# A minibinder for a bacterial adenylyltransferase

The target, a probable bacterial nicotinate-nucleotide adenylyltransferase: MRIGILGGTFNPIHNGHLLIAEAAKRFCSLEKVVFIPCFMPPHKDTCDKDSPEIRYAMTNLAIAEYPDFMVSPIEIERKGKSYSRDTIQEIKIRYGAGVNIYFIAGTDTVAEINTWKDIDELLSLCRFIGINRPGYPSNIPEEYKEKIDVVEIAGMNISSSEIRRKIACGESIHGLVPECVEKYIYEYKLYQ

The starting binder, 63 residues long: QLTPKERLFYDSAFERAKRQHKHKGPSPSSAEEFEELKEEADELMEEGDYKEAVRLISDYLLQ

The predicted pose of the binder on its target:
């Protein structure tokens, strides 16, 4: 079984995340993509509506039309700092040792993996899928190129921070998130 | 006894499981499997064990 892992804050989840998950699924012939919202204490400057439970709920709404996508609460349940190694190890326990895990990250994140604690152990547990914008250098460290598949995806210029800024300024976010997520954000007055 | 956030956490997981069950379409084995999930999750929720209920649903969804 080939499974992609897409971690993030998802505050909120947006169409860029879905595009990445779809492209990774197609490029690496993944059977499933598991979205893993991180656990983060609410920011001092934000309201408690940015809770991990709310981010989990919005992520489930966003993937409603994607039967091969799922959301795991594994990092939210852990409630502490979460390291990718611990998350990947737990997924292997739940799916079995024969599962092939693909860690999905932006190439700017992957470019720094040589500085990660326990990177060699992590690479023994999974492969990486580096997501890159067309025309941008990947900058993947040479020693890790054989363990990393690069996928170029156009149209990824969506960020959760820009969405939050637009909402705070009264600007429309239409088309940046799935419609059901947009309705949820306005109904519960998130990010205002 | 559950807070609104704890209820939301459970409800989100269960609604996803319902949607996935409908998507699979009717078969005797899938219907039995979902009914067993529902019964066990309901028991856990009656005991206030919402975290175990969400974990159970998450494992169902991962298969």

The site combined a helical face of the target (E53, Y56, A57, N60) with a neighboring strand (M70 to S72) and nearby P73, E77, R94 and Y95. Binder helix 1 ran along the helical face toward the target's P67, while helix 3 lay beside the strand. All structures and binding changes here were computed, and none was confirmed by measurement.

## The ends of the binding helices

The first variant combined K24R, L61Q and L62M, and its predicted effect was to weaken binding. Position 24 made no lasting contact either way. Q61 gained a hydrogen bond to the backbone of the target's V71. M62 stayed against the target's V34 and Y95 but lost leucine's contacts with K32 and M70, a possible cost. The starting binder remained the working design.

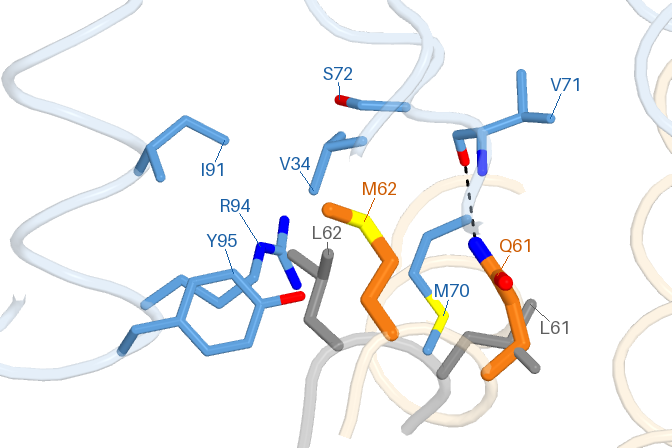
L61Q and L62M near the target's V34, M70, V71 and Y95, with old side chains gray, new ones orange and target residues blue. Each close-up shows one of several predicted models, with close polar atoms joined by dashes; only those that persist from model to model count as bonds in the text.

R19K with Q20H also came out worse in the calculation. The binder's R19 had formed a salt bridge with the target's E65, and R19 and Q20 had hydrogen-bonded to the backbone at A64 and P67, respectively. The variant could not be placed reliably, perhaps because the replacements could not reproduce those bonds.

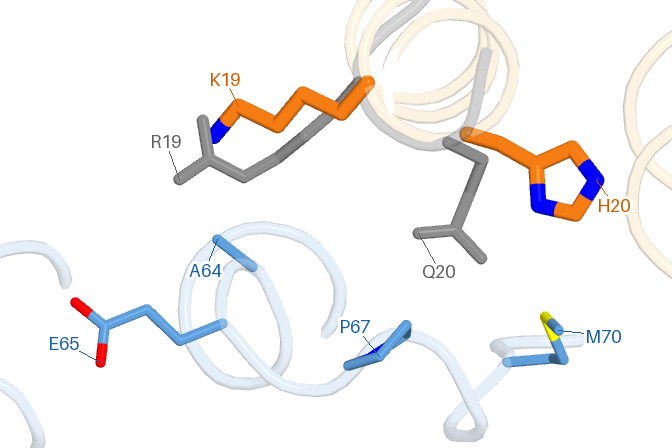
R19K and Q20H beside the target's A64, E65 and P67.

Pairing K5P with Q20H was thought to leave the binder less able to bind. P5 touched the target's I54, giving up lysine's hydrogen bond to the D48 backbone, and H20 lost hold of P67. Either loss might have mattered.

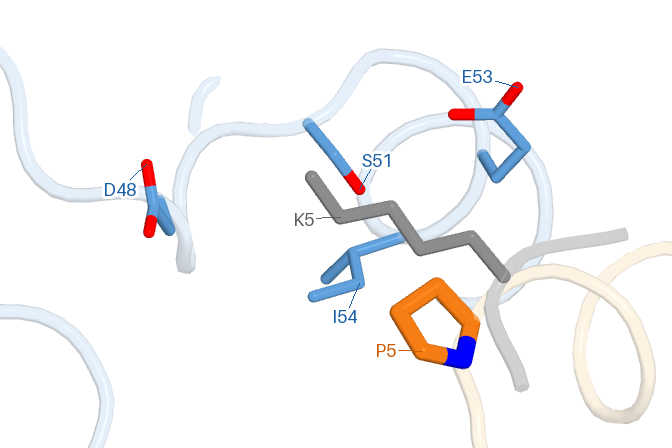
K5P near the target's D48, S51, E53 and I54.

With K5S and R16F included, the binder was expected to fall far short of the working design. R16 had donated hydrogen bonds to the target's backbone at I63, Y66 and F69, which a phenyl ring cannot do, and serine has much less reach than K5. No dependable binding arrangement emerged.

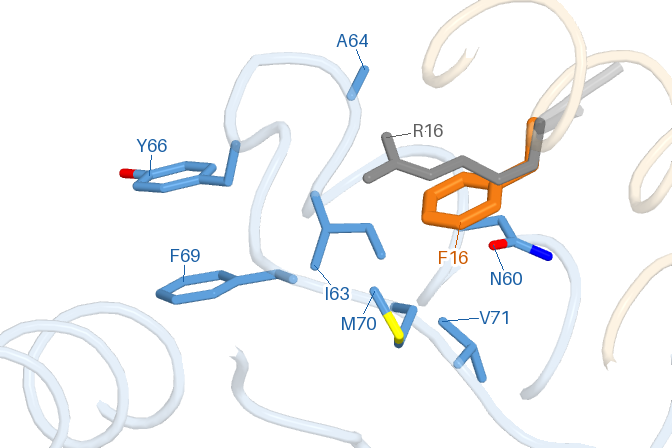
R16F, laid onto the earlier design's pose, near the target's I63, Y66 and F69.

## The middle of the interface

What F9M and S58F did to predicted binding was strengthen it. M9 kept phenylalanine's contacts with the target's E53, Y56 and I76, though not P73. Where S58 had touched only P73, F58 also spread across V34, M70, V71, S72 and Y95. Covering this largely nonpolar patch plausibly helped, although neither change was tried alone. Both entered the working design.

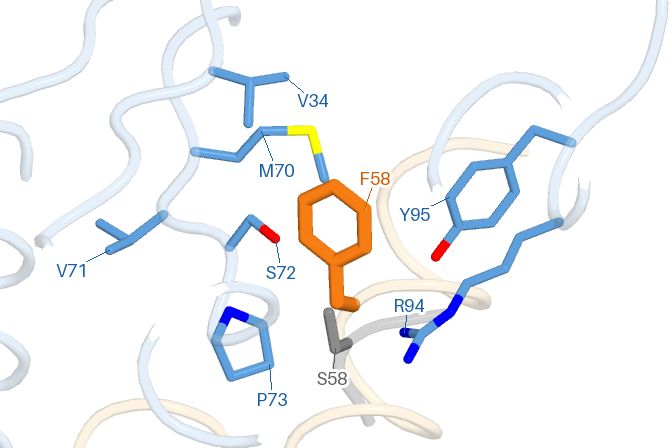
S58F among the target's V34, M70, V71, S72, P73 and Y95.

Next came E6V with S12G, computed to be far worse. The binder's E6 had sat near the target's like-charged E53, while S12 rested against A57 and hydrogen-bonded to N60. The modelled complex was too uncertain to read, but glycine removes that hydroxyl and tends to destabilize helices, which may have outweighed any relief of repulsion.

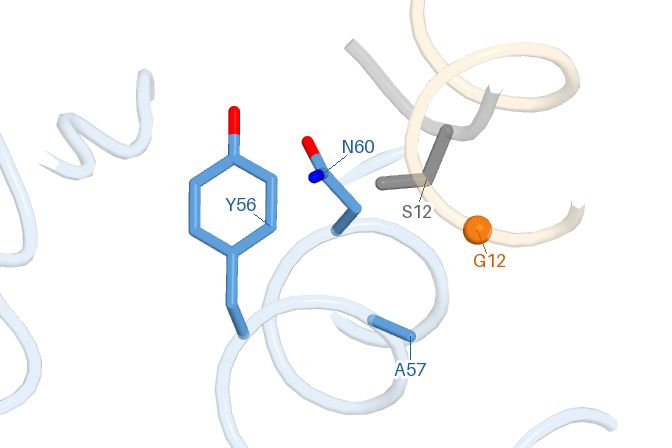
S12G beside the target's Y56, A57 and N60.

The R16E and R19L variant was thought to be much less able to bind, and it found no convincing placement. R16 had been bonding to the target's backbone at P67 and F69, and R19 had leaned on A64. Glutamate would bring negative charge toward carbonyl oxygens, a likely mismatch.

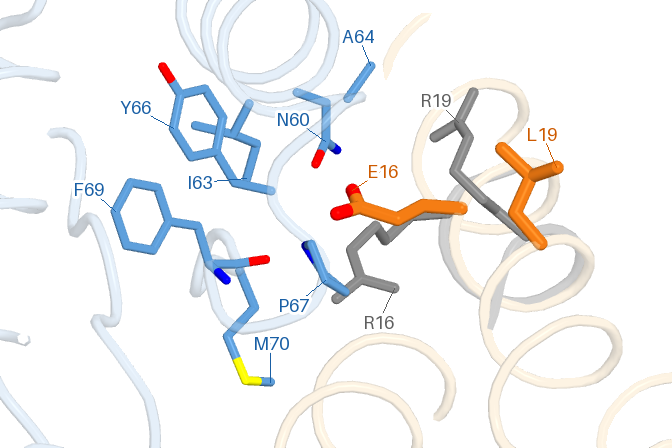
R16E and R19L, laid onto the earlier design's pose, near the target's A64, P67 and F69.

## Helix 3 and its neighbors

Carrying V54Y and L62Y, the binder was predicted to trail the working design badly. V54 had nestled against the target's Y56 and P73, and L62 against M70 and Y95. Tyrosines may have been too bulky here, though there was no trustworthy structure to check.

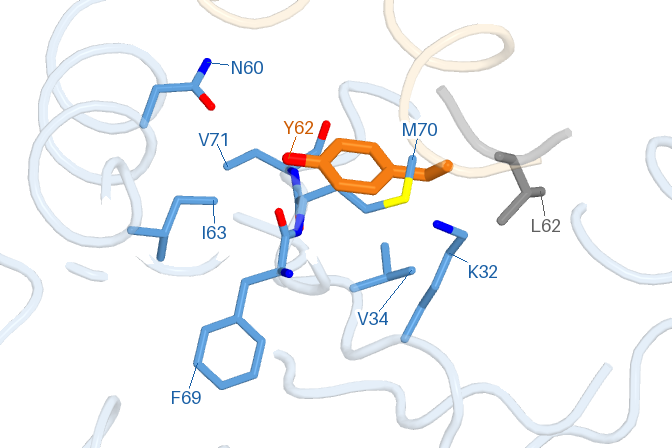
L62Y, laid onto the earlier design's pose, with the target's K32, V34 and M70.

The modelled effect of L8F, Y50L and L62E was to weaken binding sharply, leaving the complex unresolved. L8, previously against the target's A57, grew larger. Position 50 lost the hydroxyl that had bonded to the target's E53, and position 62 brought a charge to a greasy spot. Any of these could have hurt.

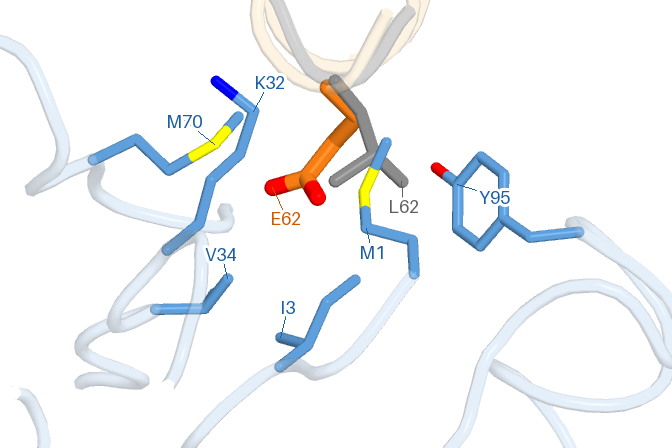
L62E, laid onto the earlier design's pose, near the target's V34, M70 and Y95.

## Along both helices

K5P returned, now with E52A, and the prediction was better. P5 touched the target's I54 as well as D48, and proline is often comfortable near the start of a helix. A52 made no persistent contact, but it removed a negative charge near the target's E77. Since K5P had earlier appeared in a losing pair, its own contribution was unclear. Both changes were carried forward.

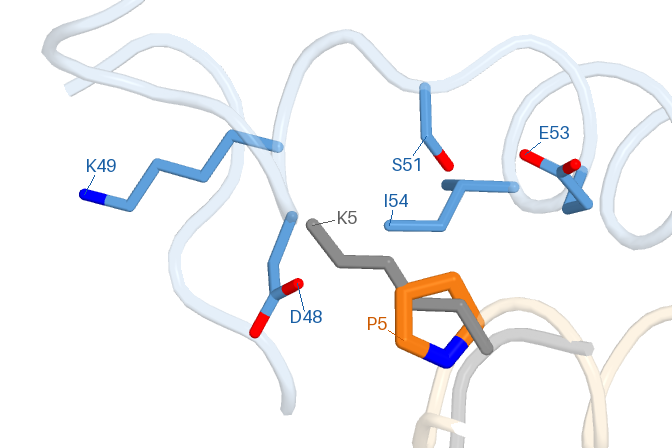
K5P with the target's D48, E53 and I54.

Together, P5V, R16W and F58L were thought to leave the binder far less able to bind. Valine replaced the proline beside the target's D48 and I54, tryptophan put a large ring where R16 had bonded to the target's backbone, and leucine offered less surface than F58. Without a credible model of the complex, these costs could not be separated.

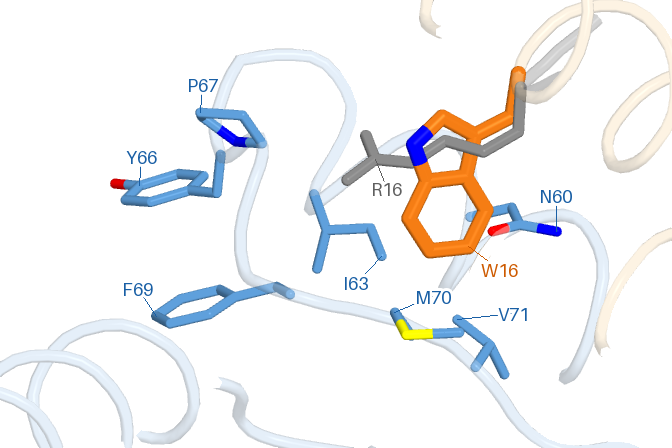
R16W, laid onto the earlier design's pose, near the target's I63, Y66 and F69.

With R16A, L61Q and L62M included, the binder was expected to outbind the working design. A16 gave up arginine's backbone bonds and only grazed the target's N60, while the binder's R19 now bonded to the N60 backbone and A13 met Y56. Q61 settled against the target's M70, and M62 kept leucine's contacts with M70 and Y95.

Arginine was therefore dispensable in this model, suggesting that the earlier replacements suffered from bulk, charge or their companion changes. L61Q and L62M had previously been in a losing variant, so context apparently mattered. All three changes were kept.

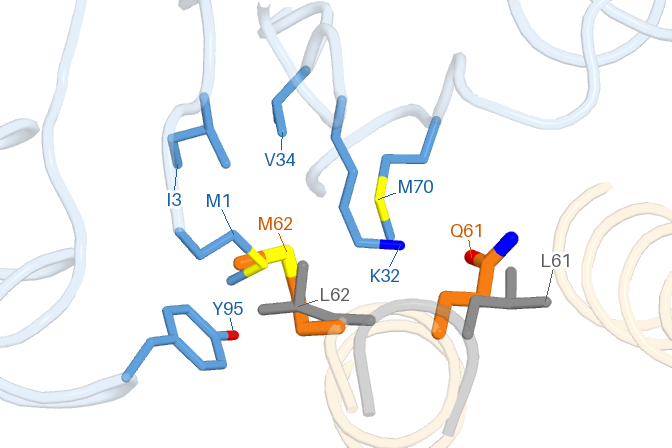
L61Q and L62M near the target's K32, V34, M70 and Y95.

S12W with M62F was predicted to weaken binding greatly. W12 added contacts with the target's Y56 and L61 but lost serine's hydrogen bond to N60, and F62 reached further, to M1 and I3. The extra contact did not pay, possibly because the rings disturbed the fit.

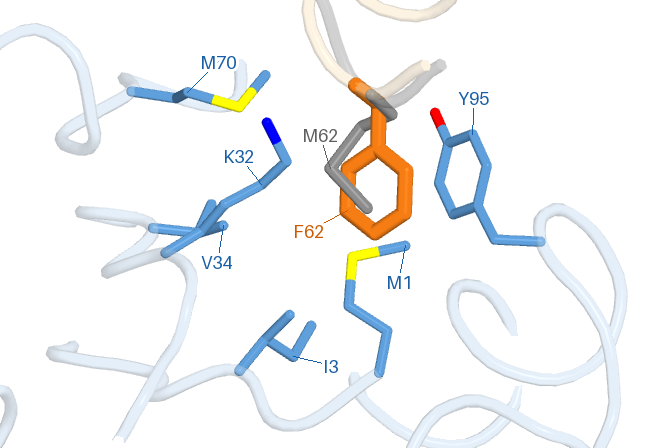
M62F among the target's M1, I3, M70 and Y95.

## Around the rim

Q20H with K24R came out about equal in the calculation, and the working design stayed. By then Q20 merely brushed the target's K32, and neither H20 nor either residue at 24 held a contact. There was apparently little to lose, unlike earlier, when Q20 had bonded to the target's P67.

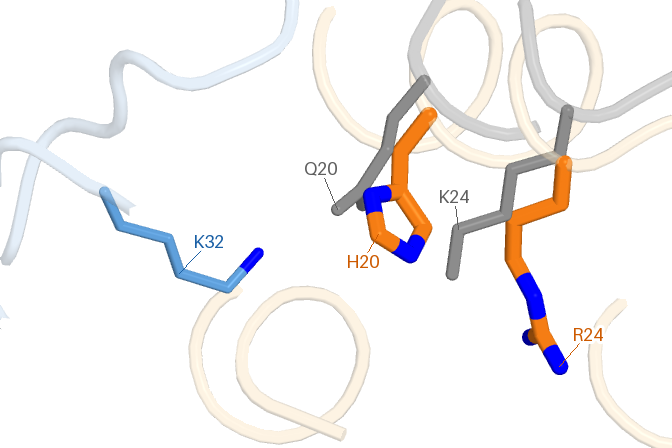
Q20H and K24R with the target's K32.

The Q20E and R55E variant was thought to be much less able to bind. E20 only skimmed the target's P67. R55 had formed a salt bridge with the target's E77, despite lying near positive R94, whereas E55 faced E77 with a like charge. That reversal was the likelier cause.

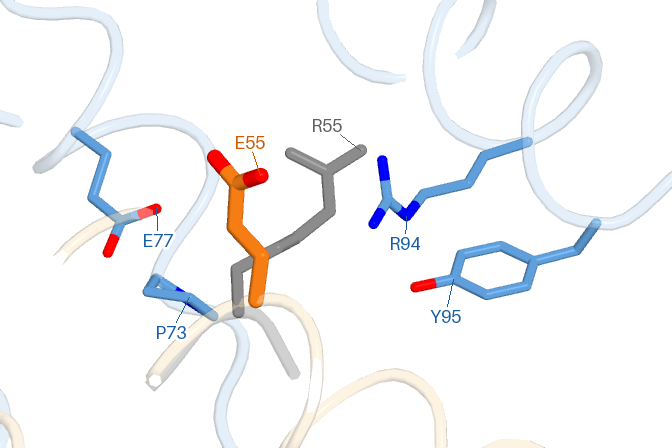
R55E beside the target's E77 and R94.

## What the target favors

The best design carried K5P, F9M, R16A, E52A, S58F, L61Q and L62M. It had a confidently modelled interface and was predicted to bind far better than the start.

Its sequence: QLTPPERLMYDSAFEAAKRQHKHKGPSPSSAEEFEELKEEADELMEEGDYKAAVRLIFDYQMQ

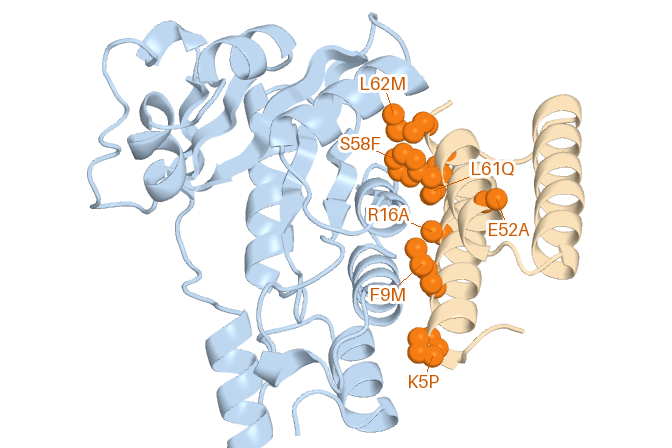
The final complex, with the target pale blue, the binder pale orange and side chains that differ from the start as orange spheres.

Because changes always came in groups, preferences at single positions are inferences. On binder helix 3, the predictions favored an aromatic ring at 58 over the target's V34, M70, P73 and Y95, flanked by compact V54 and a nonaromatic hydrophobic residue at 62. They also favored positive R55 opposite the target's E77, no acid at 52, and the hydroxyl of Y50 toward the target's E53.

On binder helix 1, they favored methionine at 9 against the target's Y56 and I76, a small hydrogen-bonding serine at 12 beside N60, and alanine at 16 in the final setting. Proline suited position 5 there, while 20 and 24 seemed to contribute little. The predictions argued against glycine at 12, large rings at 12, 16, 54 and 62, and negative charge at 16, 55 and 62.